# Side-chain swaps in a minibinder against a DUF4224 protein

The target is a DUF4224 domain-containing protein from the Brucella/Ochrobactrum group; the sequence here may be a single domain of it. The binding site covers a helical stretch near its C-terminus and neighbouring loops, and the binder is a helical protein of 85 residues.

Target sequence: MNSAPQPALIDPRELTPTERKLLREVATYKFYRRRNGWAIPGQGSKVSLRSVDNLSRKHLISDRSECLRLTGVGQMVLAVMQERERAKTERKAAQ

Starting binder: SEKEKKRKIFVKVLLEIMKVIIKFMKKKKISKKDIRKLKKELKKLARKRLKKSEPSPEMFAKIYAKIMNMIKEFIEELEEALEEQ

Here is the predicted structure of the unmutated complex.
Amino acid sequence: MNSAPQPALIDPRELTPTERKLLREVATYKFYRRRNGWAIPGQGSKVSLRSVDNLSRKHLISDRSECLRLTGVGQMVLAVMQERERAKTERKAAQ
Amino acid sequence: SEKEKKRKIFVKVLLEIMKVIIKFMKKKKISKKDIRKLKKELKKLARKRLKKSEPSPEMFAKIYAKIMNMIKEFIEELEEALEEQ
Repeated sequence: MNSAPQPALIDPRELTPTERKLLREVATYKFYRRRNGWAIPGQGSKVSLRSVDNLSRKHLISDRSECLRLTGVGQMVLAVMQERERAKTERKAAQ
Repeated sequence: SEKEKKRKIFVKVLLEIMKVIIKFMKKKKISKKDIRKLKKELKKLARKRLKKSEPSPEMFAKIYAKIMNMIKEFIEELEEALEEQ
């Protein structure tokens, strides 16, 4: 039984920029397990293992299968991030 | 606008749901009974908060369906994790 995650799970602004980027990327791309981490096939960029571990511990992504994927909570956090970004873009365009 | 109102309501309700989930995840031991109670609590909270925002019936139905699906997926993954232990 693992320790419960901290309150940071409910506010995307409490995630690091790297963690927020990773959350978006897991929603967009398939990251496959490699010897030293996770990577998109055919790309040289690698994902920070610390960020994967942190998001998994916060229950935002699952690393239990061959690919990383968003959990239900991860989808909720991503949805809030996206709606806040849309609101900012619309506000800025209206100026 | 109607689109902006829908977005604001959706985010507001979702944030409230996530607050309850975070509190639940602080439990040191989680049982099947705990998960069942959480599911009922999340559904009740979502309905209550959505109604409070007084959306049109169409807007209510769309937001409610989306939130219920997200709750369902979360609960299923939690149940799966418990069974693997």

Every structure and outcome here is computed, and no binding has been measured. Swaps are always in the binder, and each variant is compared with the parent sequence, the best design up to that point.

## p.Leu15Glu and p.Met18Phe

What happens when helix 1 takes glutamate at 15 and phenylalanine at 18?

The modelled interface deteriorates, and the parent sequence stays. In the parent, binder Leu15 rests against target Val80, and Met18 against target Ile10, Met76 and Val77. The variant cannot be placed reliably, so its contacts are unknown. A charge or a rigid ring may suit this nonpolar patch poorly.

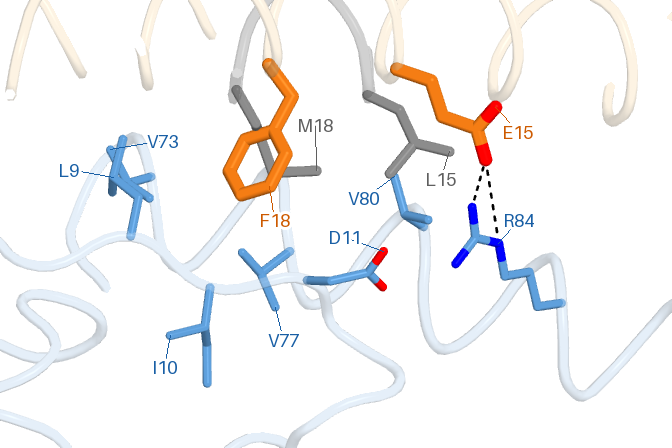
p.Leu15Glu and p.Met18Phe near target Ile10, Val77 and Val80, with old side chains gray, new ones orange and target residues blue. The close-ups each come from a single predicted structure, whose polar contacts are dashed; the text counts only contacts that most of the models share.

## p.Arg7Met, p.Phe10Arg and p.Lys29Arg

How does the binder fare with methionine at 7, arginine at 10 and arginine at loop position 29?

Predicted affinity is lower, so the swaps are dropped. Binder Arg7 forms salt bridges with target Glu83 and Glu90, whereas neutral Met7 only leans on Glu83. Arg10 loses the hold of Phe10 on target Ala79 and Glu83, and neither residue at 29 makes lasting contact. The binder also shifts, bringing its Glu4 near the like-charged target Glu90.

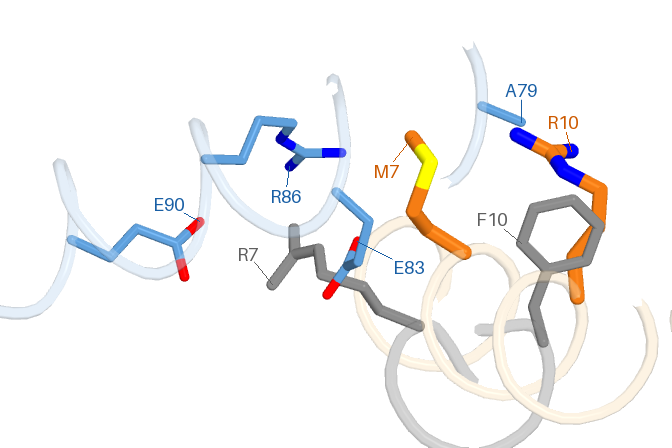
p.Arg7Met and p.Phe10Arg beside target Ala79, Glu83 and Glu90.

## p.Lys3Arg, p.Ile22Met and p.Met25Arg

What comes of arginines at 3 and 25, with methionine at 22, along helix 1?

The modelled interface improves, and this variant becomes the parent sequence. Binder Arg3 forms a salt bridge with target Glu90 and Arg25 lies against target His59, where neither old residue makes stable contact. Position 22 trades target Leu9 and Ile10 for Ala8 and Val73. The arginines plausibly help by extending the interface at both ends, though no swap is tested alone.

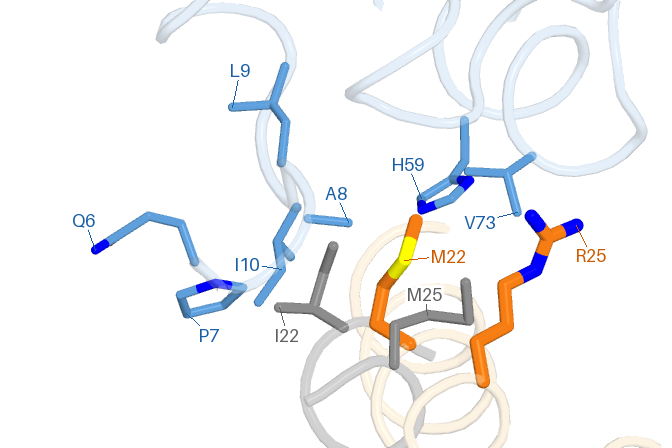
p.Ile22Met and p.Met25Arg with target Ala8, Leu9, Ile10, His59 and Val73.

## p.Glu73Gln and p.Phe74His

How does helix 3 respond to glutamine at 73 and histidine at 74?

Predicted affinity is higher, and both swaps are carried forward. Binder Glu73 only grazes target Gln75, but Gln73 hydrogen-bonds to it and to the backbone of target Leu70, and sits against Gly72. Unlike a carboxylate, an amide can donate hydrogen bonds, which may explain the gain. Binder Phe74 rests on target Val73, while His74 just brushes Gly72 and Val73.

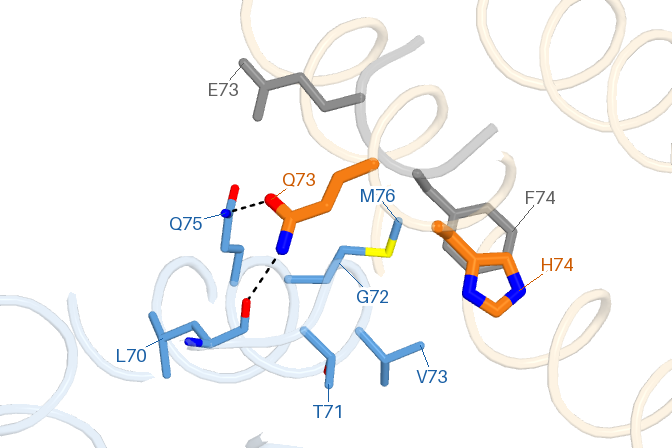
p.Glu73Gln and p.Phe74His near target Leu70, Gly72, Val73 and Gln75.

## p.Phe10His and p.Arg25Leu

What follows from histidine at 10 and leucine at 25 in helix 1?

The modelled interface deteriorates, leaving the parent sequence in place. Binder His10 gains a hydrogen bond to target Glu83 but loses the contact of Phe10 with Ala79. Leu25 only skims target His59 and Val73, perhaps lacking arginine's reach. Elsewhere, binder Arg7 meets target Arg86, and binder Gln73 leaves target Gly72.

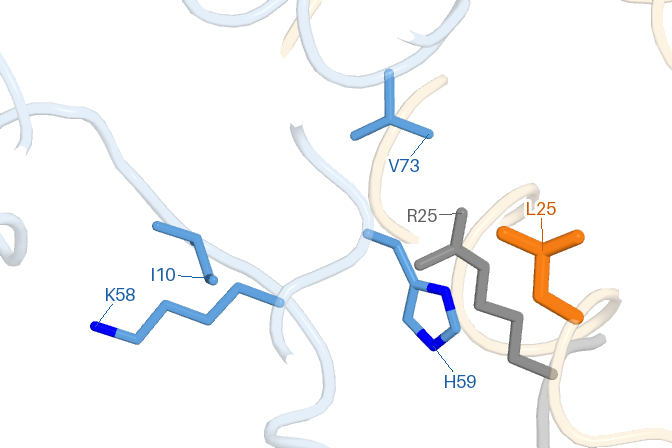
p.Arg25Leu near target His59 and Val73.

## p.Arg7Gln, p.Arg25Asn and p.Glu77Met

What if positions 7, 25 and 77 become glutamine, asparagine and methionine?

Predicted affinity is much lower, and none is kept. Binder Gln7 still touches target Glu83 but loses arginine's salt bridges, its hydrogen bond to the Glu83 backbone and its contact with Ala87. Asn25 leaves target His59 and merely brushes Val73. Met77 stays against target Thr71 but cannot reproduce the hydrogen bond from Glu77 to the Gly72 backbone. Binder Gln73 also leaves Gly72. A new salt bridge between binder Glu80 and target Arg69 apparently cannot offset these losses.

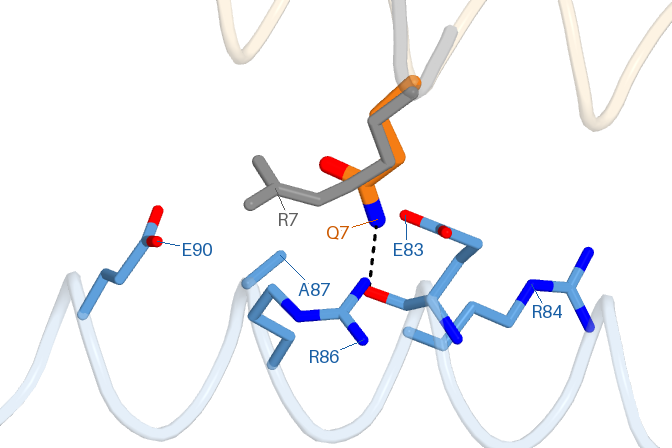
p.Arg7Gln with target Glu83, Ala87 and Glu90.

## p.Phe10Leu, p.Val11Ser and p.Glu77Gln

Where do leucine at 10, serine at 11 and glutamine at 77 take the design?

The modelled interface deteriorates sharply, so the parent sequence remains. Binder Leu10 loses the ring's contacts with target Ala79 and Glu83. Ser11 keeps target Glu83 but gives up Val80, which valine touches. Gln77 retains target Thr71 without the bond to the Gly72 backbone, suggesting that a carboxylate is the better acceptor here.

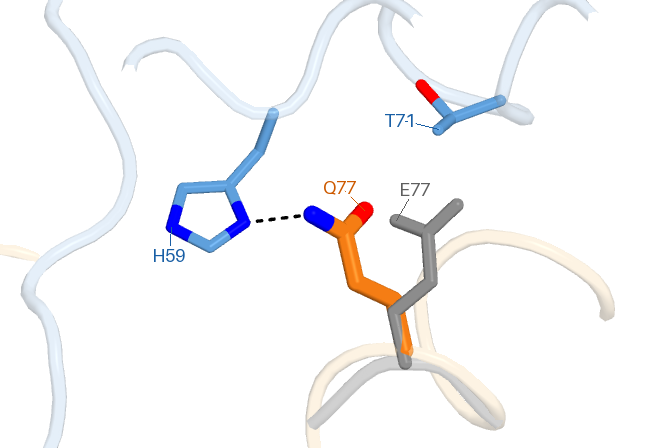
p.Glu77Gln near target His59 and Thr71, with the old binder overlaid on the new pose.

## p.Ile17Tyr, p.His74Thr and p.Glu84Gln

What is the effect of tyrosine at 17 in helix 1, with threonine at 74 and glutamine at 84 in helix 3?

Predicted affinity is about the same, and the parent sequence is retained. Binder Tyr17 lies against target Met76, as isoleucine does. Thr74, like histidine, lightly touches target Gly72 and Val73, and also grazes Met76. Gln84 loses the salt bridge to target Arg64, so that pairing seems dispensable unless the other swaps compensate.

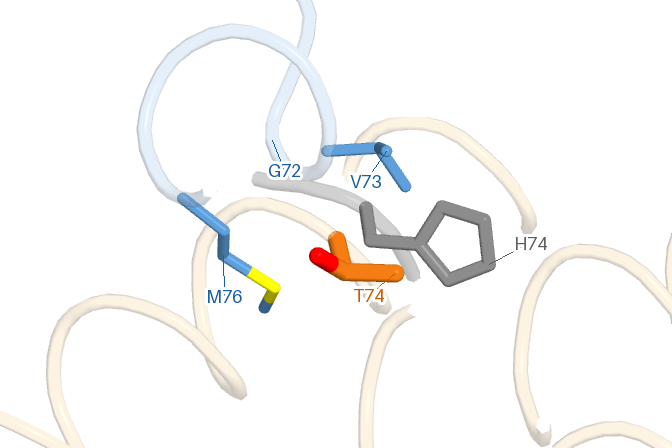
p.His74Thr beside target Gly72, Val73 and Met76.

## p.Val11Arg, p.Met18Lys and p.Met22Ala

How does helix 1 fare with arginine at 11, lysine at 18 and alanine at 22?

The modelled interface deteriorates severely, and the variant is set aside. In the parent, binder Val11 touches target Val80 and Glu83, Met18 touches Met76 and Val77, and Met22 touches Ala8 and Ile10. No trustworthy arrangement emerges for the variant. Burying charges against this nonpolar surface is a likely cause.

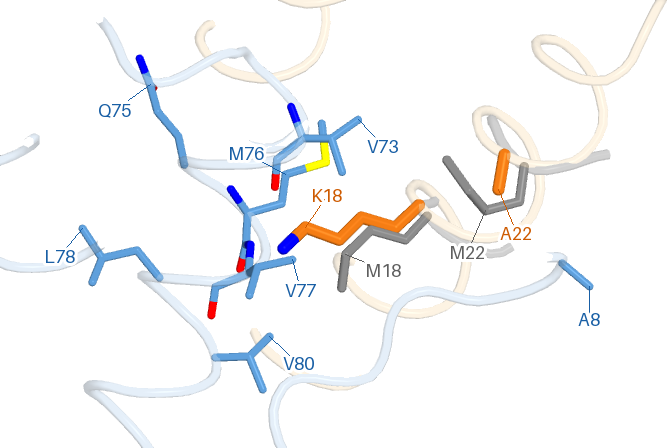
p.Met18Lys and p.Met22Ala near target Ala8, Met76 and Val77, with the variant overlaid on the parent's pose.

## p.Arg7Lys and p.Ile71Phe

What do lysine at 7 in helix 1 and phenylalanine at 71 in helix 3 bring?

Predicted affinity is far lower, and both swaps are discarded. Binder Phe71 contacts target Met76 more fully than isoleucine does. Lys7 touches target Glu83 but loses arginine's salt bridges and backbone hydrogen bond, and sits near the positive target Arg86. Charge alone may not replace arginine's longer, branched tip, although the new ring could also be costly.

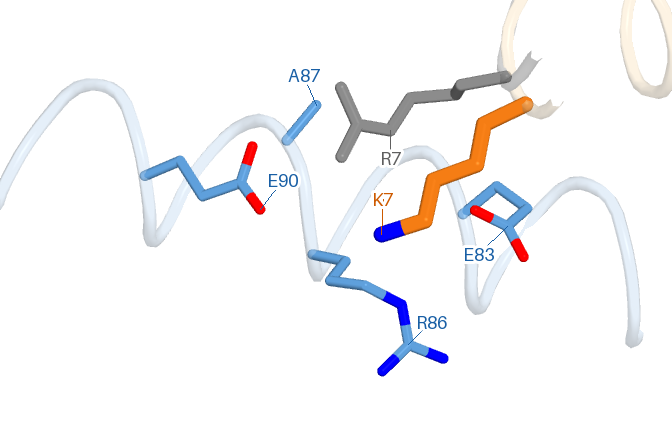
p.Arg7Lys among target Glu83, Arg86, Ala87 and Glu90.

## p.Arg7Asn, p.Leu15Ile and p.Gln73Glu

What results from asparagine at 7, isoleucine at 15 and a return to glutamate at 73?

The modelled interface deteriorates greatly, and the parent sequence stands. Short, neutral binder Asn7 only brushes target Glu83 and Arg86, with no salt bridges. Ile15 preserves the contact with target Val80. Glu73 pairs with target Arg69 but surrenders glutamine's contacts with Leu70, Gly72 and Gln75. The contacts point to positions 7 and 73 as the likelier causes.

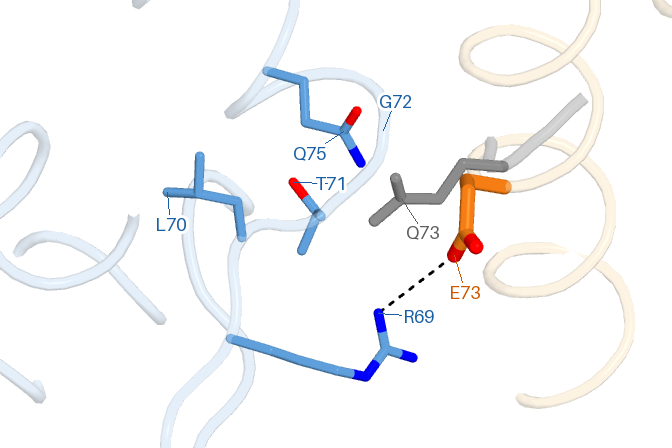
p.Gln73Glu near target Arg69, Leu70, Gly72 and Gln75.

## p.Leu15Lys, p.Met18Phe and p.Glu84Asp

How do lysine at 15, phenylalanine at 18 and aspartate at 84 work out?

Predicted affinity is much lower, so nothing carries forward. Binder Lys15 loses target Val80, and Phe18 meets target Val73 instead of Met76 and Val77. Asp84 keeps the salt bridge to target Arg64, while binder Arg3 loses its bridge to target Glu90. Disrupted nonpolar packing along helix 1 is the probable explanation.

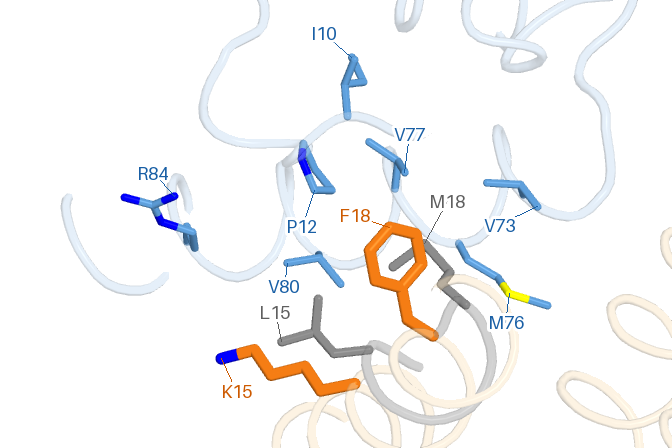
p.Leu15Lys and p.Met18Phe with target Val73, Met76, Val77 and Val80.

## p.Lys19Arg, p.Glu77Asp and p.Ala81Glu

What changes with arginine at 19 in helix 1, and aspartate at 77 and glutamate at 81 in helix 3?

The modelled interface improves, making this the parent sequence. Binder Asp77 keeps glutamate's contacts with target Thr71 and Gly72 and adds a salt bridge to Arg69, as does binder Glu80. Glu81 pairs with target Arg64, where alanine makes no lasting contact. Arg19 loses lysine's faint touch on target Leu9, and binder Gln73 its bond to target Gln75. Matching acids to the target's loop arginines plausibly outweighs those losses.

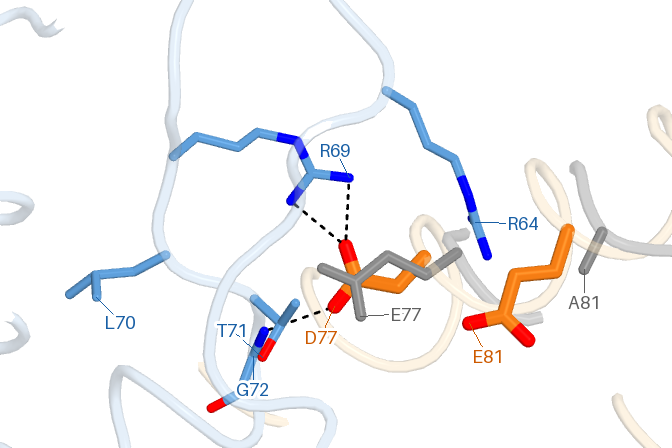
p.Glu77Asp and p.Ala81Glu near target Arg64, Arg69, Thr71 and Gly72.

## p.Phe10Tyr and p.Glu81Gln

What does the binder make of tyrosine at 10 and glutamine at 81?

Predicted affinity is essentially unchanged, and the parent sequence stays. Binder Tyr10 preserves the ring's contacts with target Ala79 and Glu83. Gln81 loses the salt bridge and only skims target Arg64, hinting that this bridge contributes little to the preceding gain.

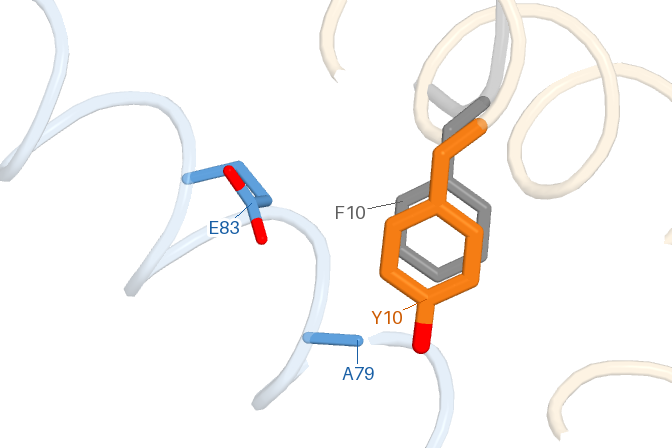
p.Phe10Tyr beside target Ala79 and Glu83.

## p.Met18Leu and p.Met22Ser

What happens with leucine at 18 and serine at 22 in helix 1?

The modelled interface improves, and both swaps join the parent sequence. Binder Leu18 covers target Met76 and Val77, as methionine does. Ser22 gives up target Pro7, Ala8 and Ile10, while binder Glu84 settles against target Arg64. The contacts do not readily explain the gain; leucine may fit the same patch with less flexibility to lose.

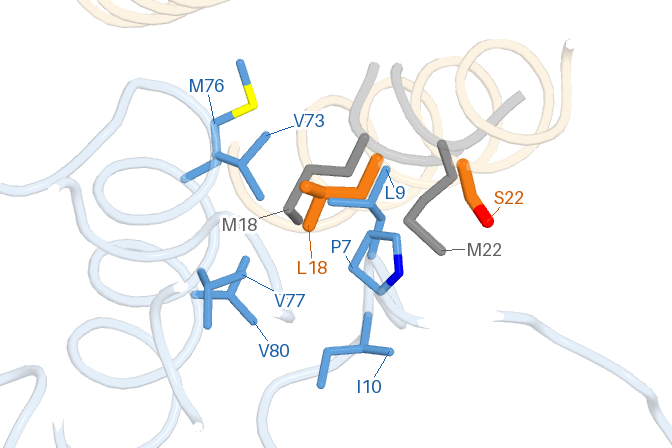
p.Met18Leu and p.Met22Ser near target Pro7, Ile10, Met76 and Val77.

## p.Arg7Phe, p.Arg25Leu and p.Met70Val

How does the design respond to phenylalanine at 7, leucine at 25 and valine at 70?

Predicted affinity is far lower, and the parent sequence is kept. In the parent, binder Arg7 forms a salt bridge with target Glu90, Arg25 hydrogen-bonds to target His59, and Met70 in helix 3 lies against target Gln75 and Met76. The variant has no dependable placement, perhaps because nonpolar side chains cannot make those polar links.

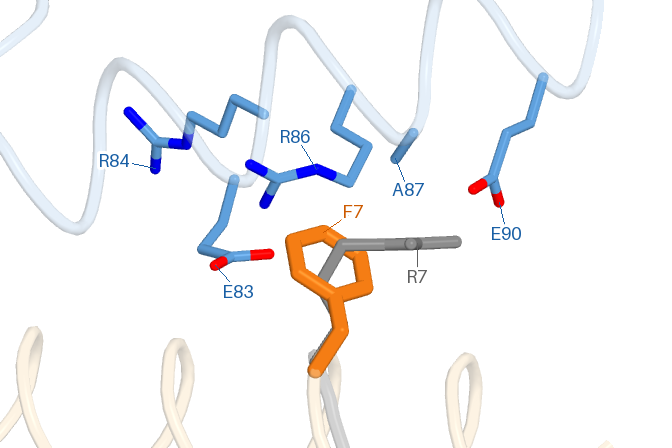
p.Arg7Phe near target Glu83, Ala87 and Glu90.

## The resulting design and what the target favors

The best design overall is the variant made by p.Met18Leu and p.Met22Ser. It also carries p.Lys3Arg, p.Lys19Arg, p.Met25Arg, p.Glu73Gln, p.Phe74His, p.Glu77Asp and p.Ala81Glu. Its modelled interface is confident and greatly improved over the start.

Final binder: SEREKKRKIFVKVLLEILRVISKFRKKKKISKKDIRKLKKELKKLARKRLKKSEPSPEMFAKIYAKIMNMIKQHIEDLEEELEEQ

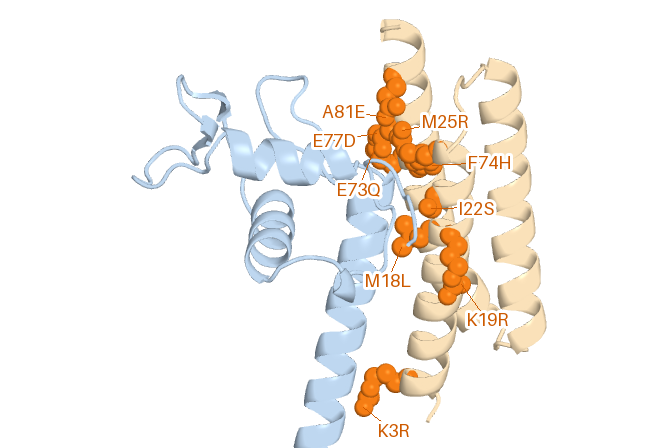
The final complex, with the target pale blue, the binder pale orange and side chains that differ from the start as orange spheres.

Because swaps come in groups, single-position preferences are inferences. The predictions favor a nonpolar centre: binder Leu14, Leu15, Ile17, Leu18, Ile21 and Met70 covering target Val73, Met76, Val77 and Val80. Beside it, they favor valine at 11 and phenylalanine or tyrosine at 10, facing target Glu83.

Around that centre, they favor binder arginines at 3 and 7 for target Glu90, and at 25 for target His59. In helix 3 they favor glutamine at 73 and an acid at 77 against target Gly72, with Asp77 and Glu80 pairing with target Arg69. Binder positions 22, 74, 81 and 84 appear more forgiving.

The predictions disfavor variants that replace binder Arg7, even with lysine, or Arg25. The same goes for those with a charge at 11, 15 or 18, phenylalanine at 18, or a neutral residue at 77.